The target is the heme biosynthesis protein HemY from a Tissierellia bacterium, possibly just one domain of it: MLINTTKETVDEIKKVIEEYPEEGSCVRIFLAGMGCSGPAFGLALDERGEKDLYYESEGQGFVMESSFYEEYGDFNIEYADGGYIVRPVNAPAAFNGCASCAGGCN

The starting binder is a 120-residue nanobody, numbered sequentially along its chain: QVQLQESGGGLVQAGGSLRLSCAASGSIISRYSVGWYRQAPGKEREFVAGISPRGITDYADSVKGRFTISRDNDTVYLQMNSLKPEDTAVYYCAARRVELGSPPERRPYWGQGTQVTVSS

A model of the two together, with the target as the first chain:
């Protein structure tokens, strides 16, 4: 399991971890929902569980369930424009920010 | 995605007991803060009891000494003793975690609810 991220992204994450110290010291990558354009992913504070894979990138631990990794593979995570972009490395075009069932996207 | 299922509700006479259960599908519930809430007709949803991932518990004053929240690995329980008609409500469990964003949010994931009716 590999998680590609940046020092700037991890610095932002660590601010959140310090604000919520009882919520865990790892970042969990999870399925946030299923839209018309496919899966959407999010980040949450968590701890490593029994079924989790663990990877440390830029001094921050990341976790995901092993079955989740088998489905989606490695991830890119970037903090940009006041938010987190969470995307599988080999993501289809459905992750390019167009998530409305009523709207079209390029 | 966290999905929650309540069970164990029903009709009981005043002074009786019920045990509610909250189970998660699709994730491990023991890693989240879990709370029980209730809503009586015409009233706002109110906090009843909560348990942290590390097992720290908290209770509303109206239920202290009568209700006990507990958990095992996959299920959170609410043991309700000495039930009163005032405890009649739909009971909901909610799981909460901090999701990263700008700003970060402690987001609740609600169950569908289970009815508890206490007859006098």
């Amino acid at each position: 399991m590999l998680i590609n991220t940046t020092k700037e992204t991890v610095d932002e994450i660590k601010k959140v971890i310090e604000e919520y110290p009882e919520e865990g010291s790892c970042v969990r990558i999870f399925l946030a929902g299923m839209g018309c354009s496919g899966p959407a992913f999010g980040l949450a504070l968590d701890e490593r569980g029994e079924k989790d894979l663990y990877y440390e990138s830029e001094g921050q631990g990341f976790v995901m369930e092993s079955s989740f990794y088998e489905e989606y593979g490695d991830f890119n995570i970037e903090y940009a424009d006041g938010g987190y972009i969470v995307r599988p490395v080999n993501a289809p075009a459905a992750f390019n920010g167009c998530a409305s069932c009523a709207g079209g996207c390029n | 995605q966290v999905q929650l299922q309540e069970s164990g509700g029903g009709l009981v006479q005043a002074g009786g007991s019920l045990r509610l259960s909250c189970a998660a599908s699709g994730s491990i519930i023991s890693r989240y803060s879990v709370g029980w809430y209730r809503q009586a007709p015409g009233k706002e949803r109110e906090f009843v009891a909560g348990i942290s991932p590390r097992g720290i518990t908290d209770y509303a004053d109206s239920v202290k000494g009568r209700f006990t929240i507990s958990r095992d690995n996959d299920t959170v329980y609410l043991q309700m003793n000495s039930l009163k008609p005032e405890d009649t409500a739909v009971y909901y469990c909610a799981a909460r975690r901090v999701e990263l964003g700008s700003p970060p949010e402690r987001r609740p994931y609600w169950g569908q609810g289970t009815q508890v009716t206490v007859s006098s």

The site combines strands with neighbouring helices and loops. Target residues I13, V16, V27, L43, L45 and Y84 form a hydrophobic patch, with F30 and A44 nearby. The acidic E22, E23, D46, E47 and E65 offer a more polar surface. The nanobody meets the hydrophobic part with CDR3, and all its CDR loops supply arginines to the acidic part. Every structure and every effect on binding described here comes from computation, not experiment.

## Position 96 in CDR3

Is R96T predicted to improve or worsen binding? It improves it, and the swap is kept.

Arginine and threonine alike only graze the target's E23. The gains are in CDR2, where binder S52 now packs against target E22 and hydrogen-bonds to its backbone, and binder P53 rests on E23. Removing a bulky side chain may let the loops settle differently.

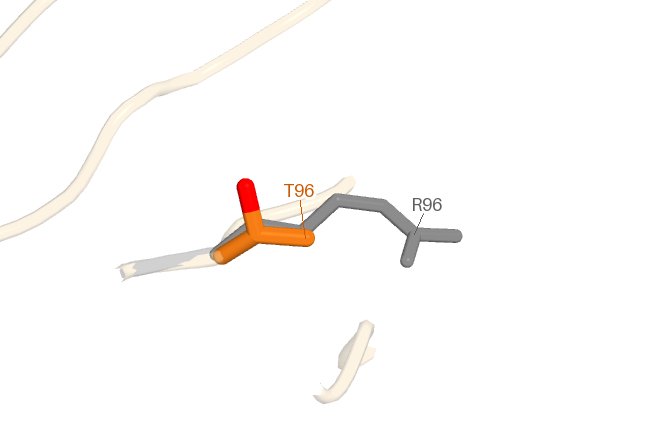
R96T, with no target residue close enough to draw; close-ups show the old side chain in gray, the new one in orange and target residues in blue. Here and below, any dashes link polar atoms that lie close in one sampled model; the text goes by what most predictions agree on, which may be fewer bonds.

## Position 53 in CDR2

Which way does P53K move predicted binding? Upward, so it joins R96T in the best design so far.

Proline only packs against target E23. Lysine keeps that contact, forms salt bridges with E23 and D46, and hydrogen-bonds to the backbone of E23 and L45. A flexible, positive side chain seems well suited to this acidic spot, enough to outweigh losing binder S52's contacts with E22 and binder R54's with G24.

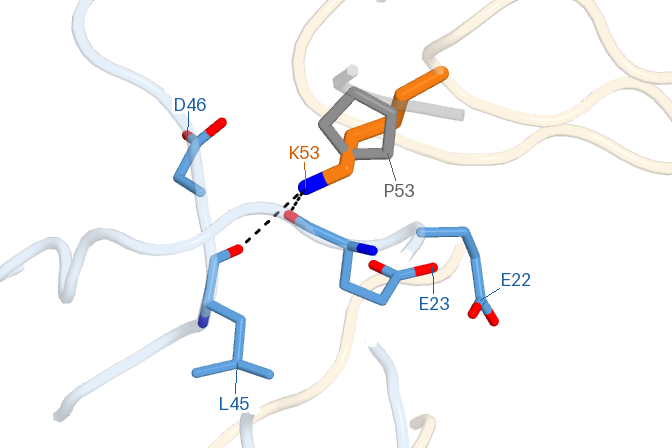
P53K beside target E22, E23, L45 and D46.

## Three swaps in CDR3

Should we expect R97I+L100V+G101M to bind less well than the best design so far? Yes, much weaker binding is predicted, and the variant is dropped.

I97 still touches target F30 but loses A44. V100 keeps the backbone hydrogen bond to L43 and picks up A44, yet no longer reaches I13 or V27, while M101 only brushes Y84, as glycine did. Shallower hydrophobic packing is a plausible cause, but the blame cannot be divided among the swaps.

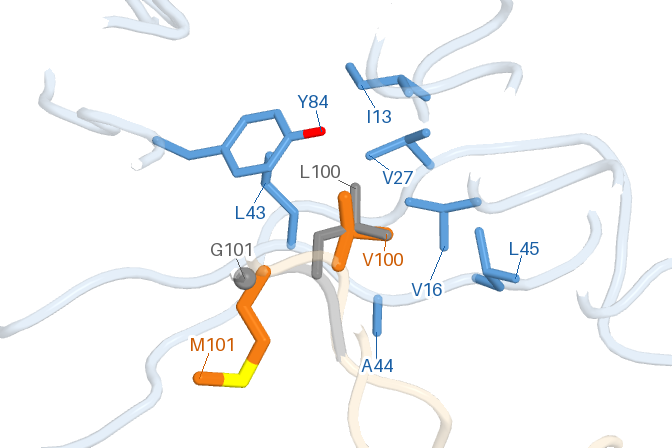
L100V and G101M with target I13, V16, V27, L43, A44, L45 and Y84.

## Charged residues in CDR2 and CDR3

How does R54S+E99D+R106K alter the modelled recognition of the target? It worsens sharply, so none of these swaps is kept.

Serine gives up binder R54's salt bridge with target E47 and its packing on E22. D99 loses the packing on F30, and K106 fails to reproduce arginine's salt bridges with E22 and E23. Any of these losses could matter. Even swaps that preserve charge change a side chain's reach and shape.

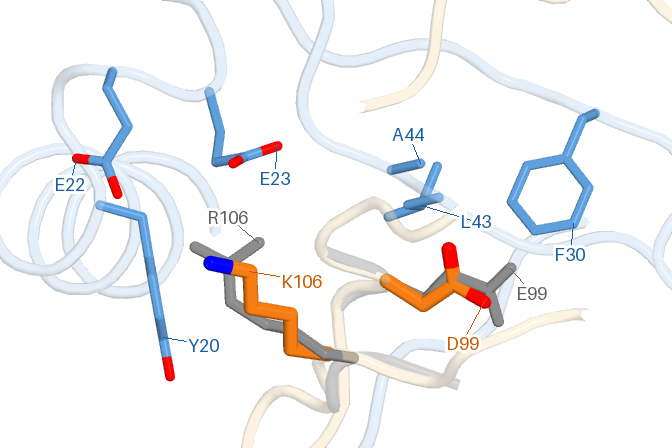
R106K and E99D near target Y20, E22, E23, F30, L43 and A44.

## Position 106 in CDR3

What is the expected effect of R106F on binding? It is expected to diminish it, and arginine stays.

Phenylalanine trades the salt bridges with target E22 and E23 for packing against Y20. The aromatic contact apparently does not make up for removing a positive charge beside the glutamates.

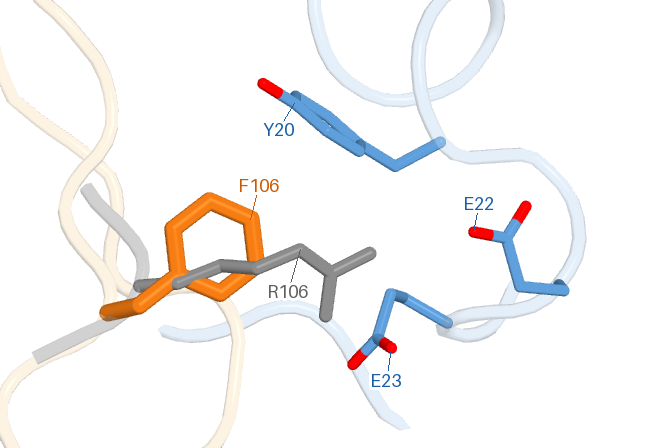
R106F with target Y20, E22 and E23.

## Position 100 in CDR3

Does L100A help or hurt predicted binding? It hurts badly, and the swap is rejected.

Leucine nestles among target I13, V16, V27, L43, L45 and Y84 while its backbone hydrogen-bonds to that of L43. With alanine, the binder has no reliable modelled placement, so its new contacts are unknown. A lone methyl group is probably too small to anchor the loop.

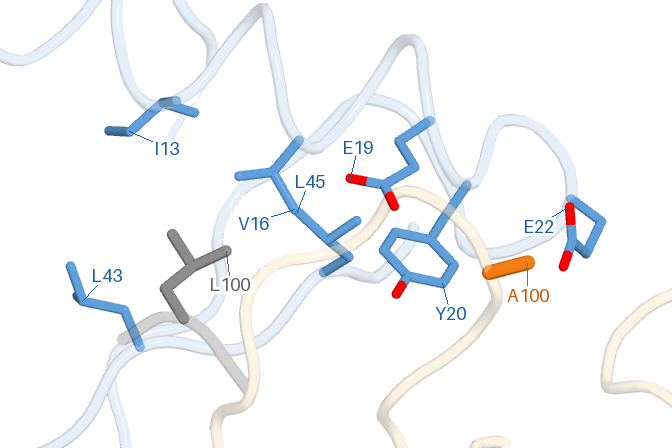
L100A, laid onto the earlier design's pose, with target I13, V16, E19, Y20, E22, L43 and L45.

## Position 102 in CDR3

In which direction does S102G shift computed binding? Neither: it stays about the same, and the best design so far is retained.

Serine packs against target G82 and hydrogen-bonds to its backbone, whereas glycine merely skims Y79, G82 and G83. That hydrogen bond seems to be worth little, perhaps because water can readily replace it.

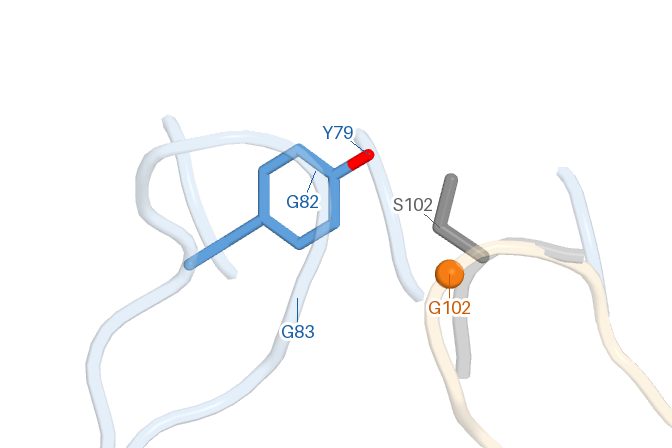
S102G near target Y79, G82 and G83.

## Positions 54, 102 and 108

Would we anticipate weaker binding from R54K+S102V+P108E? No, binding is predicted to improve, and all three swaps are carried forward.

In CDR2, K54 preserves the salt bridge with target E47 but stops packing on E22. In CDR3, V102 lets go of G82, and position 108 has no lasting contact before or after. New backbone hydrogen bonds link the binder's framework residue Q1 to target L31, and binder V98 to target E23. Meanwhile, binder P104 leaves V16 and binder R106 loses its salt bridges. The gain may reflect a small repositioning of the nanobody, and no single swap can be credited.

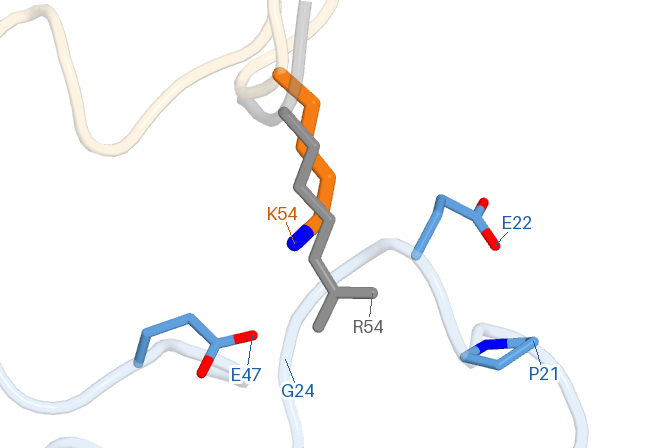
R54K with target P21, E22, G24 and E47.

## Back to position 100

What does L100Y do to predicted recognition? Recognition worsens, so leucine remains.

Tyrosine keeps most of leucine's partners, touches target A44 and adds a hydrogen bond to the backbone of I13. However, it loses V27, and the backbone hydrogen bonds from binder Q1 and V98 to L31 and E23 disappear. The larger, flat ring may fit only by nudging the binder out of position.

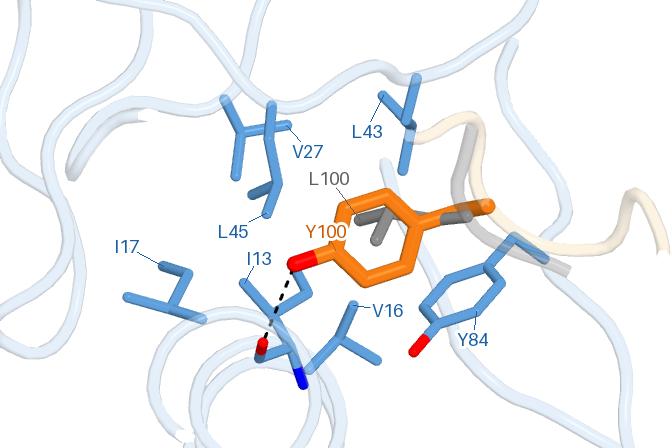
L100Y among target I13, V16, I17, V27, L43, L45 and Y84.

## Position 31 in CDR1

What effect should R31F have on binding? It is expected to weaken it greatly, and it is not adopted.

Binder R31 forms salt bridges with target D46 and E65 and packs against E65 and R28, despite sharing R28's charge. Phenylalanine makes only glancing contact with E65, and the Q1–L31 and V98–E23 hydrogen bonds go too. The salt bridges appear to be worth more than relief from the nearby positive charge.

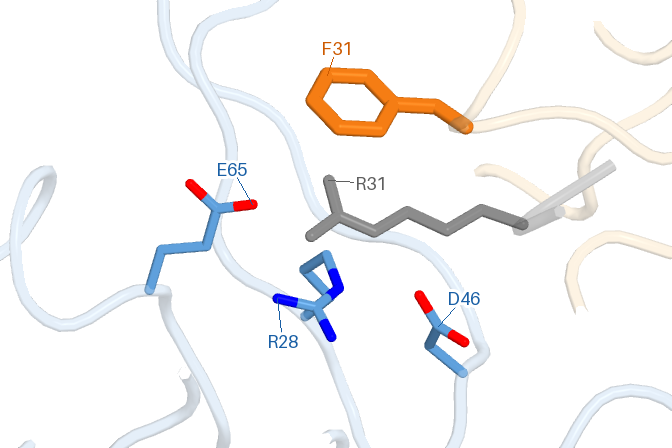
R31F beside target R28, D46 and E65.

## Position 97 in CDR3

Is R97I on its own predicted to strengthen or weaken binding? It weakens it severely, and the swap is discarded.

Binder R97 packs against target F30 and A44 without forming a salt bridge. Isoleucine might look like a natural partner for those residues, but the variant yields no dependable model of the complex. Arginine's long, flexible chain may reach a surface that a short, branched one cannot.

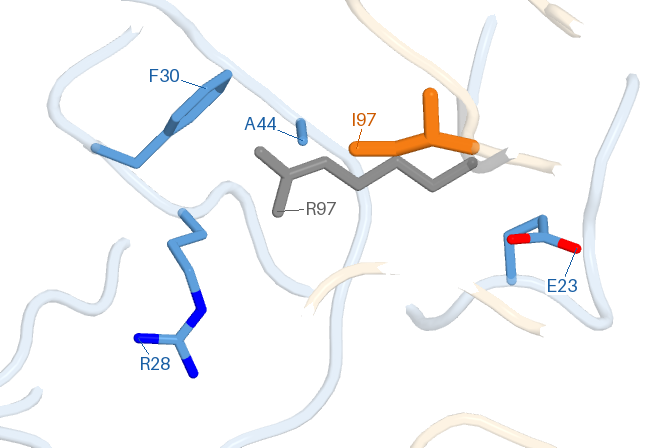
R97I near target E23, R28, F30 and A44.

## Back to position 53

Where does K53H take predicted binding? Steeply downward, so lysine stays.

Histidine still packs on target E23 and hydrogen-bonds to its backbone, but loses the salt bridge with E23 and the hydrogen bond to L45. The Q1–L31 bond also goes, and new contacts from binder K54 to E47 and binder R107 to Y20 do not compensate. Shorter and mostly uncharged at neutral pH, histidine seems a poor stand-in for lysine.

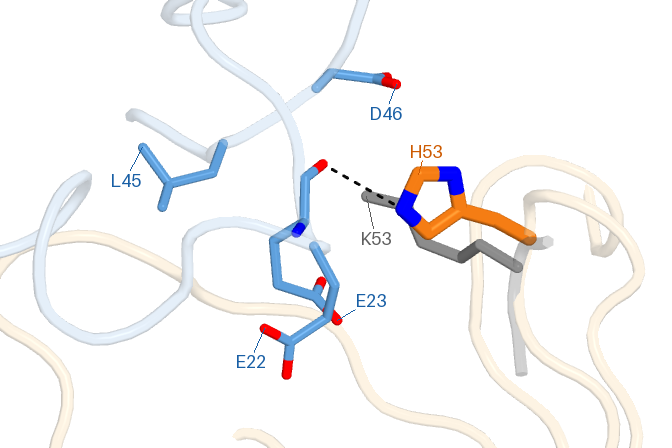
K53H with target E22, E23, L45 and D46.

## Position 99 in CDR3

Should E99D alone bind less well than the best design so far? Yes, far weaker binding is predicted, and glutamate is kept.

Binder E99 lies against target F30, whereas aspartate only grazes F30, L43 and A44. Binder R107 gains a hydrogen bond to Y20, but the Q1–L31 and V98–E23 bonds are lost. Since the charge is unchanged, glutamate's extra methylene group probably matters, providing a nonpolar stretch to rest on the ring.

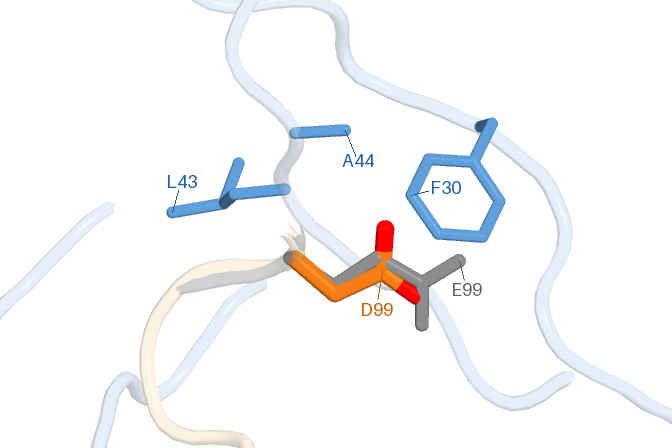
E99D next to target F30, L43 and A44.

## Back to position 97

How does R97V change recognition in the model? It becomes much worse, and the swap is set aside.

Valine loses arginine's packing on target F30 and scarcely reaches A44 or E23. The Q1–L31 and V98–E23 bonds vanish. Binder K54 and E105 gain packing on E47 and V16, but E105 also comes close to the like-charged E19. Together with R97I, this suggests that hydrophobicity cannot replace reach here.

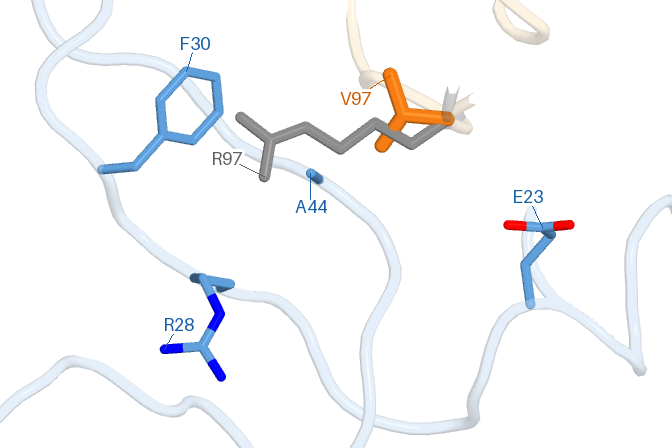
R97V near target E23, R28, F30 and A44.

## Another look at position 53

What is K53Y expected to do to binding? It should diminish it greatly, so it is not carried forward.

Tyrosine packs on target E23 and hydrogen-bonds to the backbone of E22, E23 and G24, but gives up lysine's salt bridge and its bond to L45. Binder L100 also trades V27 for A44, and the V98–E23 bond is lost. As with histidine, neutral hydrogen bonds seem unable to replace a well-placed positive charge.

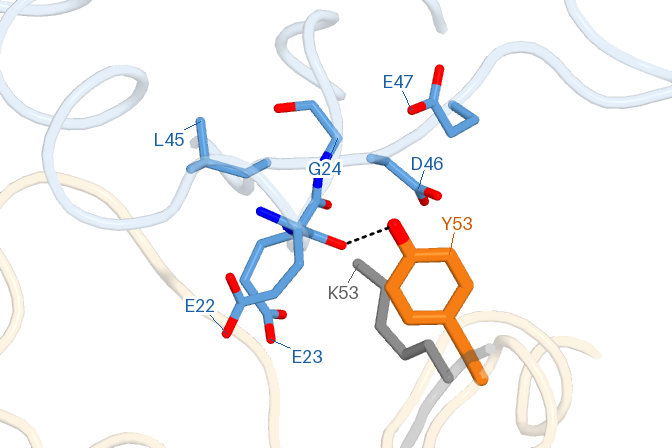
K53Y with target E22, E23, G24, L45, D46 and E47.

## Position 101 in CDR3

Does G101I make predicted binding better or worse? Worse, and glycine is retained.

Either residue only brushes target Y84. Binder V102 actually gains packing on G82 and Y84, and binder P104 on V16, so the contacts do not explain the decline. The loop may favor a backbone shape that glycine adopts more easily.

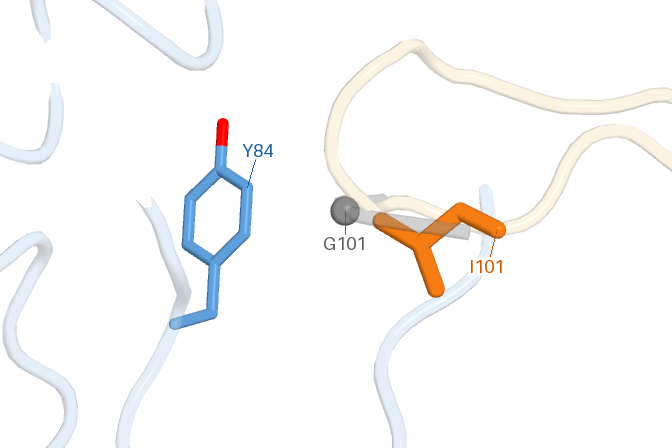
G101I beside target Y84.

## Swaps in CDR1 and CDR3

Which way does computed binding go with R31F+Y32F+G101T? A long way down, leaving the best design so far unchanged.

F31 loses all of arginine's steady contacts, and position 32 has none before or after. T101 newly packs on target G42 and L43 and hydrogen-bonds to the L43 backbone, but binder Q1 loses its backbone bond to L31, and binder K53 and V98 lose theirs to E23. R31F was very damaging alone and could account for this result, so the effects of the other swaps remain unknown.

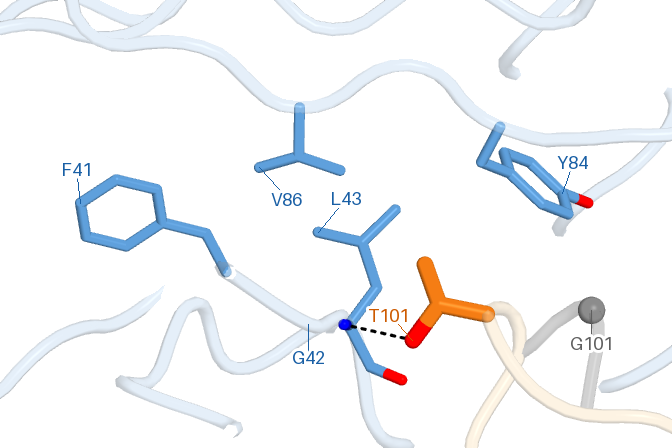
G101T near target F41, G42, L43, Y84 and V86.

## What this target wants

The best design overall is R96T+P53K+R54K+S102V+P108E. It is predicted to bind far better than the starting nanobody, although its modelled interface carries only moderate confidence.

Its sequence is: QVQLQESGGGLVQAGGSLRLSCAASGSIISRYSVGWYRQAPGKEREFVAGISKKGITDYADSVKGRFTISRDNDTVYLQMNSLKPEDTAVYYCAATRVELGVPPERREYWGQGTQVTVSS

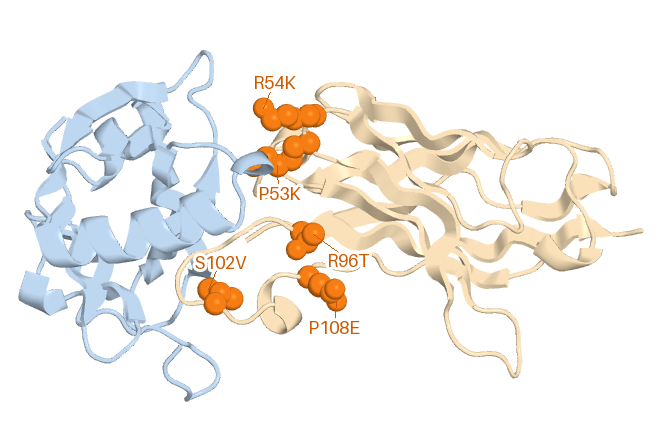
The final complex, with the target in pale blue, the binder in pale orange and side chains that differ from the start as orange spheres.

The predictions favor a closely fitted CDR3. Binder V98 and L100 pair their backbones with target L45 and L43, and leucine suits the hydrophobic patch better than alanine or tyrosine. Positions 97 and 99 need long side chains, arginine and glutamate among those tried, to lie against target F30. Glycine is preferred to isoleucine at 101, and threonine to arginine at 96. Position 102 appears more forgiving.

Around that core, the predictions favor positive charges facing the target's acids: binder R31 for D46 and E65, and K53 for E23. Either arginine or lysine at 54 can pair with E47. Arginine also beats phenylalanine at 106, though its salt bridges are absent from the final model.

The swaps to avoid are those that shorten the side chains at 97, 99 or 100, or put aromatic rings in place of the charges at 31 and 53. In these models, a new hydrogen bond or packing contact does not make up for disturbing those positions.